# Designing a minibinder against an iclR-type HTH domain, one replacement at a time

The target is the HTH iclR-type domain-containing protein from Candidatus Bathyarchaeota archaeon; the sequence used here may be just one domain of it. Helix-turn-helix domains of this kind are best known for binding DNA.

Target sequence: MVEWEQALEDISPTTSQFKVLVYLSFKGATQPTDISEQTGIPAGTVRPALRTLLEKGYVKQNEDSSYYSLIPFTEIVSHLYSVVKK

The binder is a 78-residue helical minibinder.

Starting binder sequence: DKYWSIEDIMRGFKLIRMIVEAIIDKEGDDKAKDLWKQLDKAEKAFEDGDMDDDEALEFLRDILTEPLFDIIDIILKQ

Every structure, contact and outcome discussed below was computed, not measured at the bench, so whether any of these designs binds in reality is unknown.

The site is mostly helical and mixes greasy and charged surface. The target offers Phe26 and Phe73 in one area, Val77, Leu80, Tyr81 and Val84 in another, and Pro13 and Thr14 on a loop. Lysines, including Lys19, Lys27, Lys85 and Lys86, sit among them. In the starting model, binder helix 1 runs along the Val77 to Val84 stretch, while helices 3 and 4 cover Phe26, Tyr23, Leu80 and the Pro13 loop.

Each candidate below carries one replacement and is compared with the running best, which is at first the starting design.

## Asp73Ile

Once Asp73Ile is introduced, the binder becomes a weaker binder, by prediction. Position 73 is on binder helix 4, where the original aspartate forms a salt bridge with the target's Lys19. Isoleucine has no charge to offer that lysine, so losing the ion pair is a likely reason for the drop. The model of this variant is too uncertain to show what the isoleucine touches instead. The running best keeps Asp73.

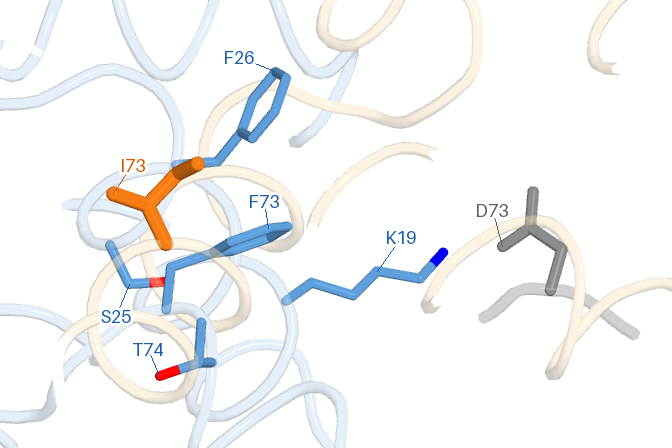
Asp73Ile laid onto the earlier design's pose, near target residues Lys19, Ser25, Phe26, Phe73 and Thr74; old side chain gray, new one orange, target residues blue. These views use one predicted model apiece and draw its polar contacts as dashes; some don't hold up in repeat predictions, and the text doesn't count them.

## Ile72Ala

Predicted affinity flag for Ile72Ala: DOWN. Ile72, also on helix 4, packs against the target's Lys19, Val22 and Leu80. Alanine keeps the nonpolar character but is much smaller, so it probably gives up most of that contact. The variant's pose isn't settled enough to confirm this. Ile72 stays for now.

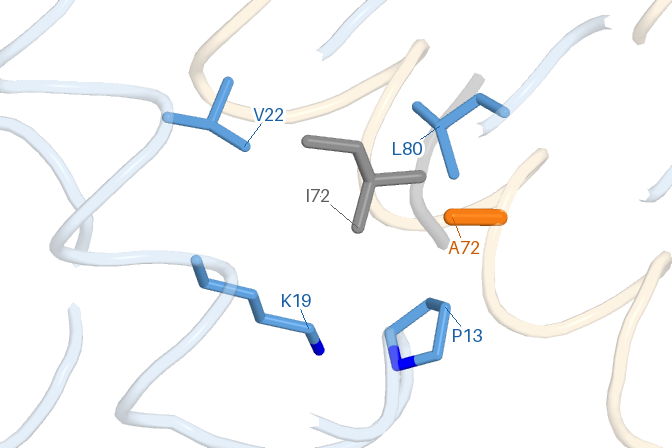
Ile72Ala, with target residues Pro13, Lys19, Val22 and Leu80.

## Lys26Leu

The entry for Lys26Leu lists its predicted effect on binding as unfavorable. Lys26 is on helix 1, and its side chain hydrogen-bonds to the target's backbone at Val84 and Lys86. Leucine is similar in bulk but can't hydrogen-bond through its side chain, which plausibly explains the loss. No reliable contacts can be read for the leucine. The running best is still the starting design.

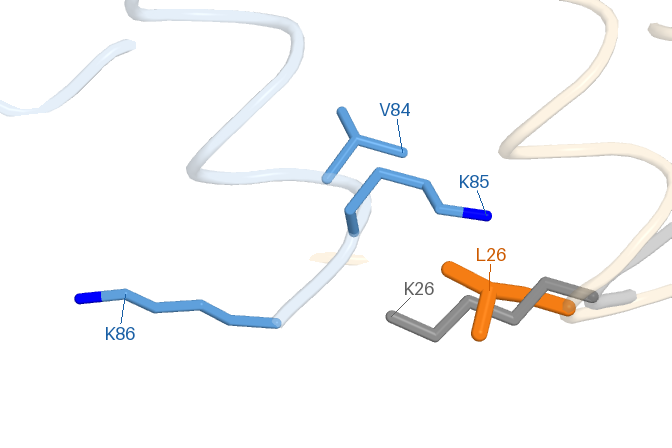
Lys26Leu, with target residues Val84, Lys85 and Lys86.

## Arg61Glu

In the Arg61Glu variant, the binder's hold on the target is much stronger, according to the prediction. Arg61 sits on helix 3, hydrogen-bonding to the backbone of the target's Phe26 and lying against Lys27, a residue of the same charge.

Glutamate reverses the charge. In the model it forms a salt bridge with Lys27, hydrogen-bonds to Tyr23, and packs on Tyr23, Phe26 and Lys27. Swapping a like-charge neighbor for an opposite-charge pair is the likeliest reason for the gain. Other contacts shift too: binder Lys2 gains a hydrogen bond to the backbone of Ser25, Thr65 now meets Tyr23, and Lys77 meets Thr14, while Trp4 loses Ser25. Glu61 is carried forward.

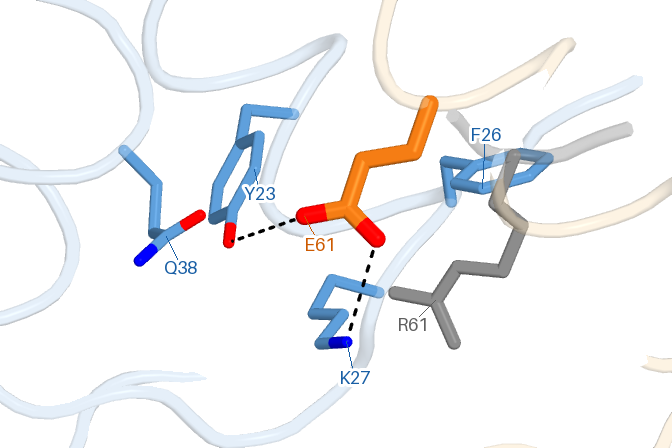
Arg61Glu, with the old binder laid onto the new pose and target residues Tyr23, Phe26, Lys27 and Gln38.

## Ile72Ala, now alongside Glu61

With Ile72Ala in place, binding to the target is predicted to be stronger than for the running best. This is the same replacement as before, tried in a different background. In the Glu61 design, Ile72 packs only on the target's Leu80, so there is less to lose, and Ala72 itself makes no steady contact.

The gains appear on helix 1: Ile19 now reaches Val77, and Lys26 adds a hydrogen bond to the backbone of Lys85 and packs on that residue. A smaller side chain at 72 may let the helices settle closer to the target, though the contacts don't prove it. Ala72 joins Glu61 in the running best.

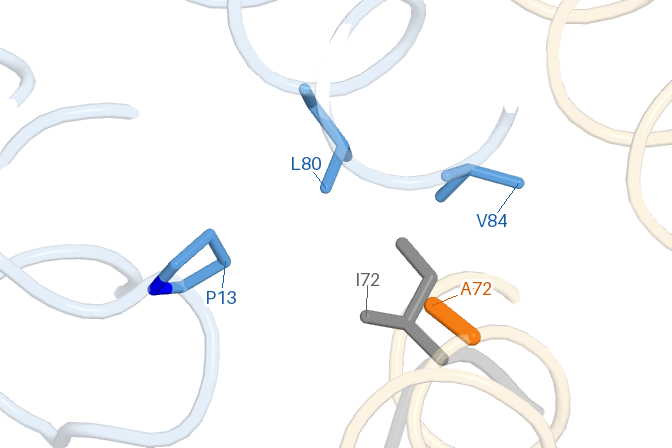
Ile72Ala in the Glu61 background, with target residues Pro13, Leu80 and Val84.

## Leu64Met

Once Leu64Met is introduced, the binder is expected to become a weaker one. Leu64 is on helix 3 and packs on the target's Phe26 and Phe73. Methionine touches the same two phenylalanines, so the contacts don't explain the result. One possibility is that methionine's more flexible chain pays a higher price for being held in place. Leu64 stays.

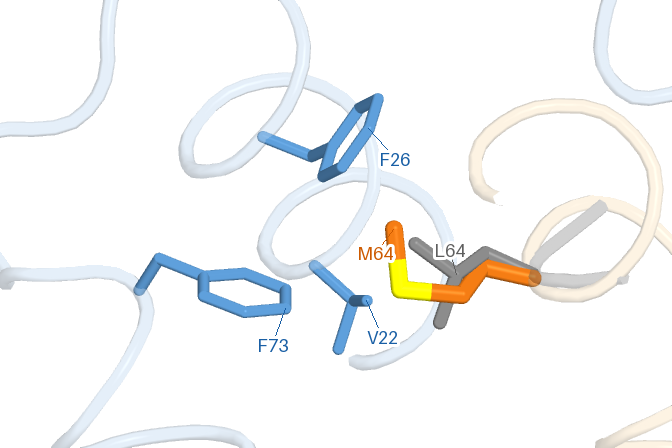
Leu64Met, with target residues Val22, Phe26 and Phe73.

## Ala22Phe

Predicted affinity flag for Ala22Phe: DOWN, and by a wide margin. Ala22 faces the target from helix 1 and packs on Tyr81. Phenylalanine reaches Val84 and Lys85 instead, and binder Ile75 picks up Val84 as well.

The costs fall on its neighbors. Ile19 loses Val77, and Lys26 loses its hydrogen bonds to the backbone of Val84 and Lys85. The likely reading is that the large ring crowds a close-packed spot and displaces better contacts. Ala22 is kept.

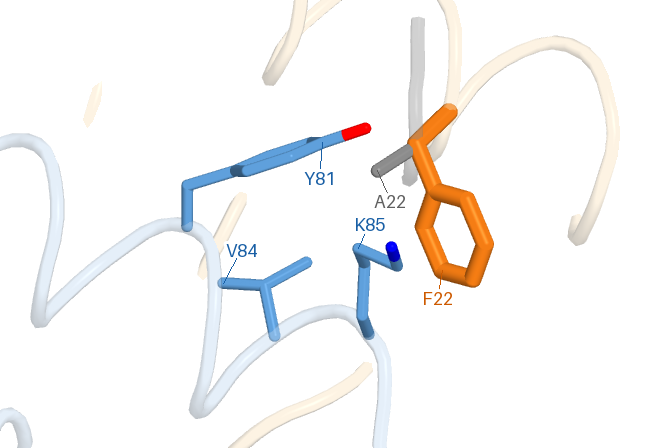
Ala22Phe, with target residues Tyr81, Val84 and Lys85.

## Glu61Asp

The entry for Glu61Asp lists its predicted effect on binding as strongly unfavorable. Glu61 holds the target's Lys27 through a salt bridge and Tyr23 through a hydrogen bond, while also packing on Phe26. Aspartate has the same charge on a shorter side chain, so it may not reach both partners. The model gives no dependable contacts for it, so that remains an inference. Glu61 stays.

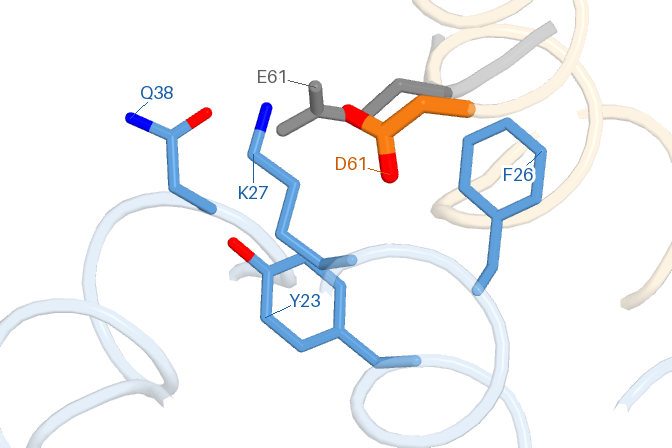
Glu61Asp, with target residues Tyr23, Phe26, Lys27 and Gln38.

## Lys26His

In the Lys26His variant, the binder's hold on the target is much weaker, again by prediction. In the running best, Lys26 hydrogen-bonds to the target's backbone at Val84, Lys85 and Lys86 and packs on Lys85. Histidine manages only a marginal contact with Lys86. It can hydrogen-bond in principle, but it is shorter than lysine, which probably leaves it out of reach here. Lys26 is retained.

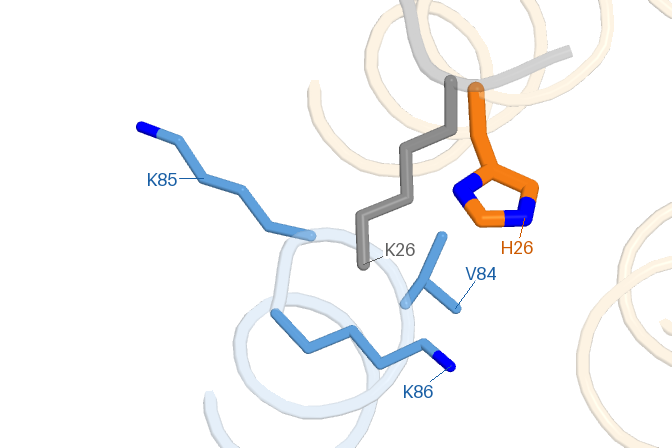
Lys26His, with target residues Val84, Lys85 and Lys86.

## Glu61Val

With Glu61Val in place, binding to the target is predicted to be far weaker than for the running best. Valine can neither pair with the target's Lys27 nor hydrogen-bond to Tyr23 through its side chain. Its contacts can't be read with confidence, but losing both polar interactions is a sufficient explanation. Glu61 remains.

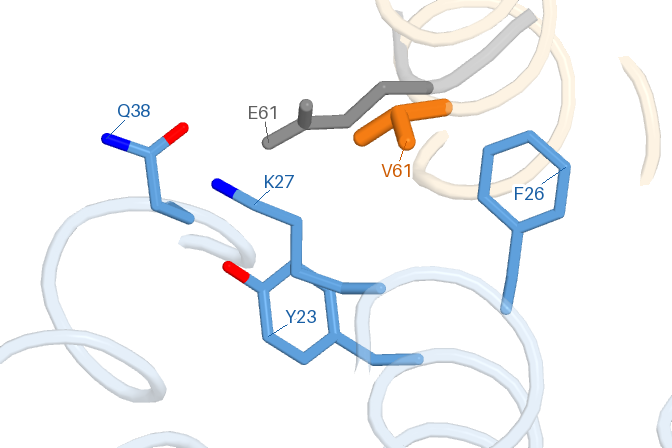
Glu61Val, with target residues Tyr23, Phe26, Lys27 and Gln38.

## Gly12Ile

Once Gly12Ile is introduced, the binder becomes a tighter binder in the prediction. Gly12, on helix 1, has no side chain to speak of and only grazes the target's Phe73. Isoleucine packs on both Phe26 and Phe73, adding nonpolar contact to a nonpolar patch, which is the probable source of the gain.

Elsewhere, binder Tyr3 gains a hydrogen bond to the backbone of Ser25 and packs on Gly28, and Leu64 reaches Val22. Glycine also tends to loosen helices, so a steadier helix 1 could contribute. Ile12 is carried forward with Glu61 and Ala72.

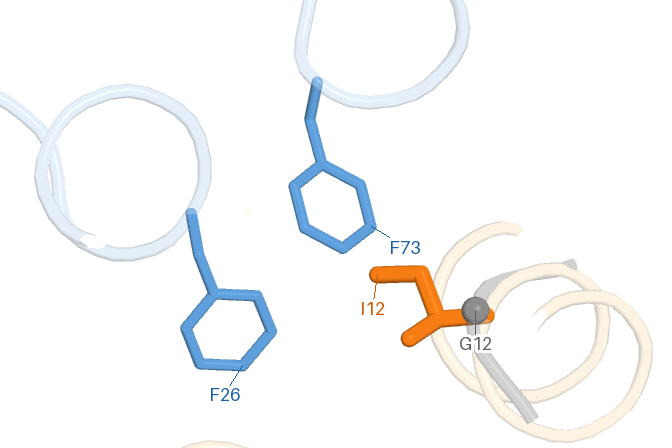
Gly12Ile, with target residues Phe26 and Phe73.

## Leu68Val

Predicted affinity flag for Leu68Val: DOWN. Leu68 is on helix 4 and makes only slight contact with the target's Leu80, and valine does the same. The one recorded difference is that binder Leu64 no longer packs on Val22. Valine is smaller, so it may support the neighboring side chains less well, but the contacts give only a thin explanation. Leu68 stays.

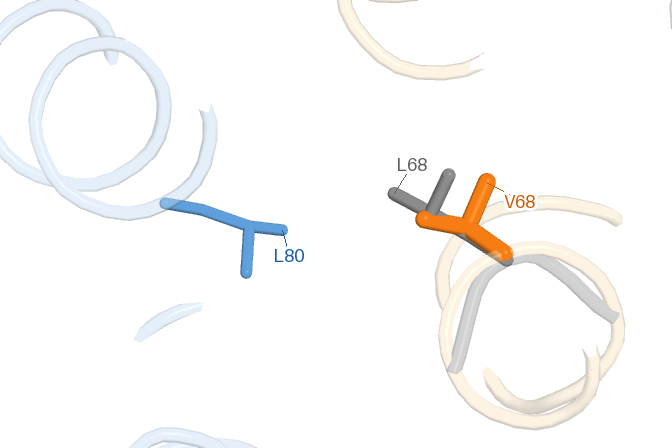
Leu68Val, with target residue Leu80.

## Thr65Leu

The entry for Thr65Leu lists its predicted effect on binding as strongly unfavorable. Thr65 is on helix 3, packing on the target's Tyr23 and Thr39. Leucine still touches both, yet the surroundings suffer: Glu61 loses its hydrogen bond to Tyr23, and both Leu64 and Phe69 lose Val22. The bulkier leucine probably pushes these neighbors out of position. Thr65 is kept.

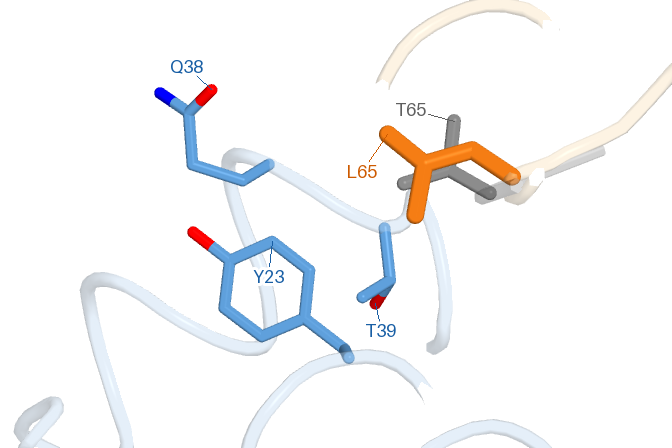
Thr65Leu, with target residues Tyr23, Gln38 and Thr39.

## Lys2His

In the Lys2His variant, the binder's hold on the target is essentially unchanged, as modelled. Lys2, in the loop at the start of the binder, has no steady contact in the running best. Histidine hydrogen-bonds to the backbone of the target's Ser25 and Gly28 and packs on Gly28.

Meanwhile, Tyr3 loses its own hydrogen bond to Ser25 and its packing on Gly28. His2 seems to take over Tyr3's role rather than add to it. A salt bridge between binder Asp73 and Lys19 also appears, without a visible net benefit. The replacement is not carried forward.

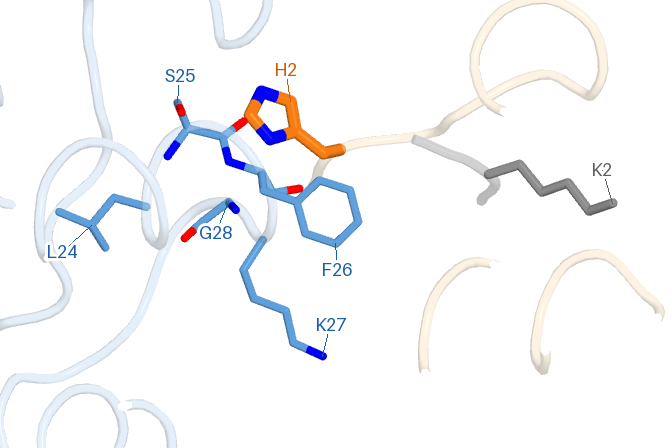
Lys2His, with the old binder laid onto the new pose and target residues Leu24, Ser25, Phe26, Lys27 and Gly28.

## Asp73Ile, in the current background

With Asp73Ile in place, binding to the target is predicted to be weaker than for the running best. Asp73 now makes only light contact with the target's Thr14 and Lys19. Isoleucine packs on Thr14, so it gains some contact and still scores as a loss. An acidic side chain near Lys19 probably helps through charge even without a firm salt bridge. Asp73 stays.

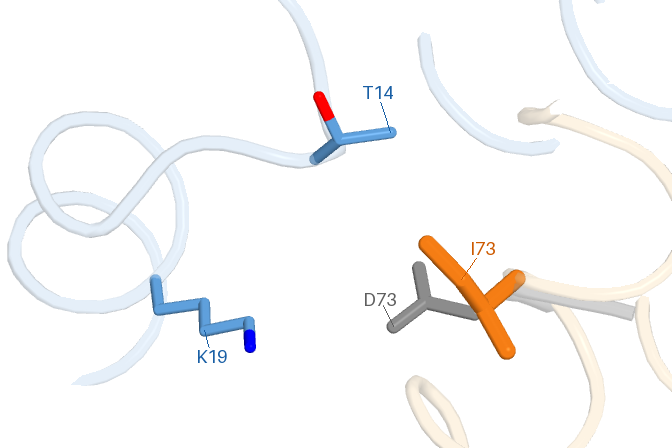
Asp73Ile in the current background, with target residues Thr14 and Lys19.

## Leu57Ile

Once Leu57Ile is introduced, the binder is expected to be neither tighter nor weaker. Leu57, on helix 3, packs on the target's Phe26, and so does isoleucine, a side chain of the same size and polarity. Tyr3 loses its contacts with Ser25 and Gly28 while Asp73 gains a salt bridge with Lys19, and these changes may offset each other. Leu57 is kept.

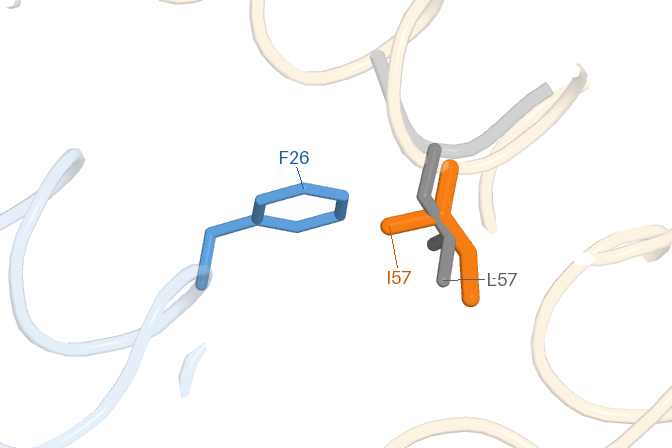
Leu57Ile, with target residue Phe26.

## Leu76Lys

Predicted affinity flag for Leu76Lys: DOWN, and steeply. Leu76, on helix 4, packs on the target's Pro13, Thr14 and Val83. Lysine keeps only Thr14. A charged side chain is a poor match for Pro13 and Val83, which is the likely reason for the drop.

Other contacts go too: Tyr3 with Gly28, Lys26 with the backbone of Lys85, and Lys77 with Thr14. A new salt bridge from Asp73 to Lys19 doesn't make up for them. Leu76 stays.

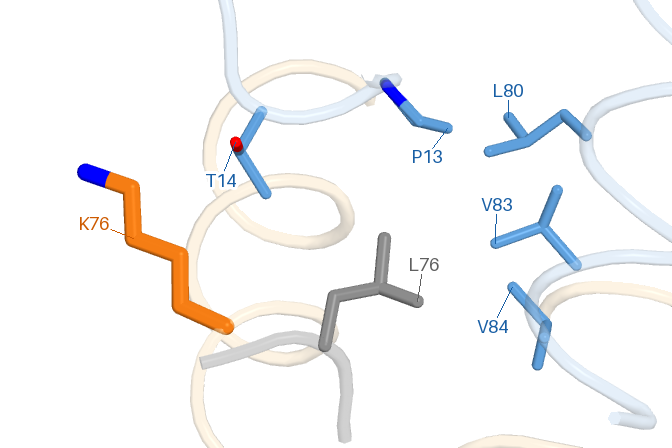
Leu76Lys, with target residues Pro13, Thr14, Leu80, Val83 and Val84.

## Leu64Ile

The entry for Leu64Ile lists its predicted effect on binding as null. Leucine and isoleucine both pack on the target's Val22, Phe26 and Phe73. With equal size and the same nonpolar character, the two appear interchangeable here. The running best keeps Leu64.

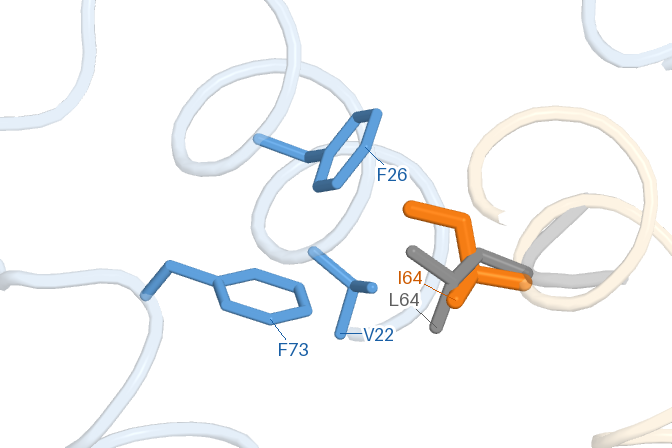
Leu64Ile, with target residues Val22, Phe26 and Phe73.

## Tyr3Ile

In the Tyr3Ile variant, the binder's hold on the target is about the same, going by the prediction. Tyr3, in the opening loop, hydrogen-bonds to the backbone of Ser25 and packs on Phe26 and Gly28. Isoleucine only brushes Phe26, Lys27 and Gly28. Losing that much contact at no predicted cost suggests that this loop contributes little, though the contacts alone don't show why. Tyr3 stays.

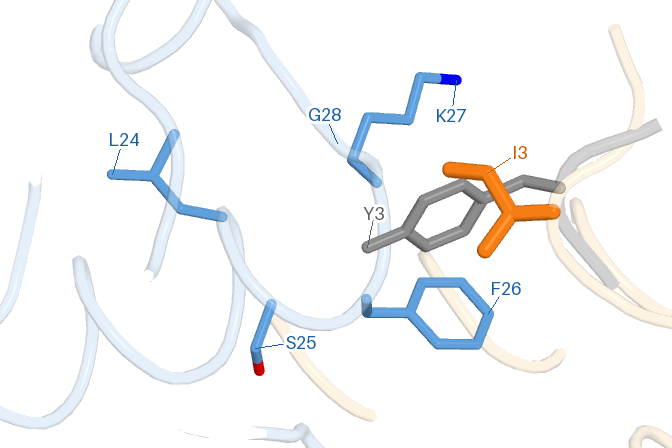
Tyr3Ile, with target residues Leu24, Ser25, Phe26, Lys27 and Gly28.

## The overall best

The best design is the starting binder with three replacements: Arg61Glu, Ile72Ala and Gly12Ile. It is predicted to bind far more strongly than the start, and its modelled interface is confident.

Final binder sequence: DKYWSIEDIMRIFKLIRMIVEAIIDKEGDDKAKDLWKQLDKAEKAFEDGDMDDDEALEFLEDILTEPLFDIADIILKQ

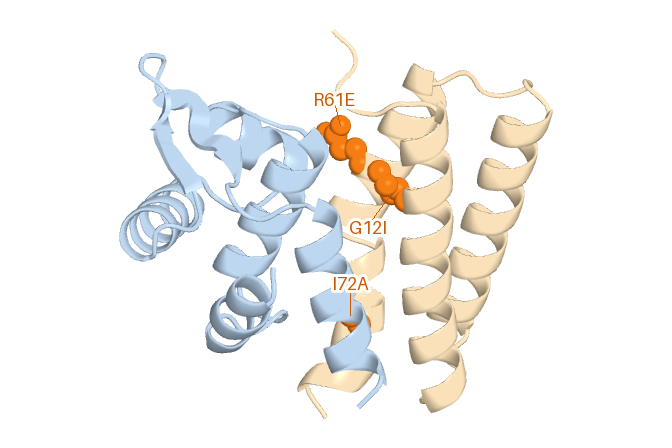
The whole final complex, target pale blue and binder pale orange, with the side chains that differ from the start shown as orange spheres.

## What this target wants from a binder

The predictions favor a glutamate at binder position 61, opposite the target's Lys27 and Tyr23. Arginine, aspartate and valine all fare much worse there, so both the negative charge and the length seem to matter.

They favor lysine at position 26, where it can hydrogen-bond to the target's backbone around Val84 to Lys86. Neither leucine nor histidine replaces it. Near Lys19, they favor keeping the acidic Asp73, since isoleucine loses in both backgrounds.

Around Phe26 and Phe73, the predictions favor compact nonpolar side chains: isoleucine at 12, leucine or isoleucine at 64, and either at 57. Methionine at 64 is less favored. Position 76 calls for a nonpolar side chain against Pro13 and Val83, and lysine there is costly.

Extra bulk is worth avoiding where the fit is already close. Phenylalanine at 22 and leucine at 65 both disturb neighboring contacts. Position 72 is a reminder to retest: alanine loses beside Arg61 but wins beside Glu61, so its value depends on the background. The opening loop, at positions 2 and 3, looks tolerant of the changes tried, which makes it a less promising place to look for large gains.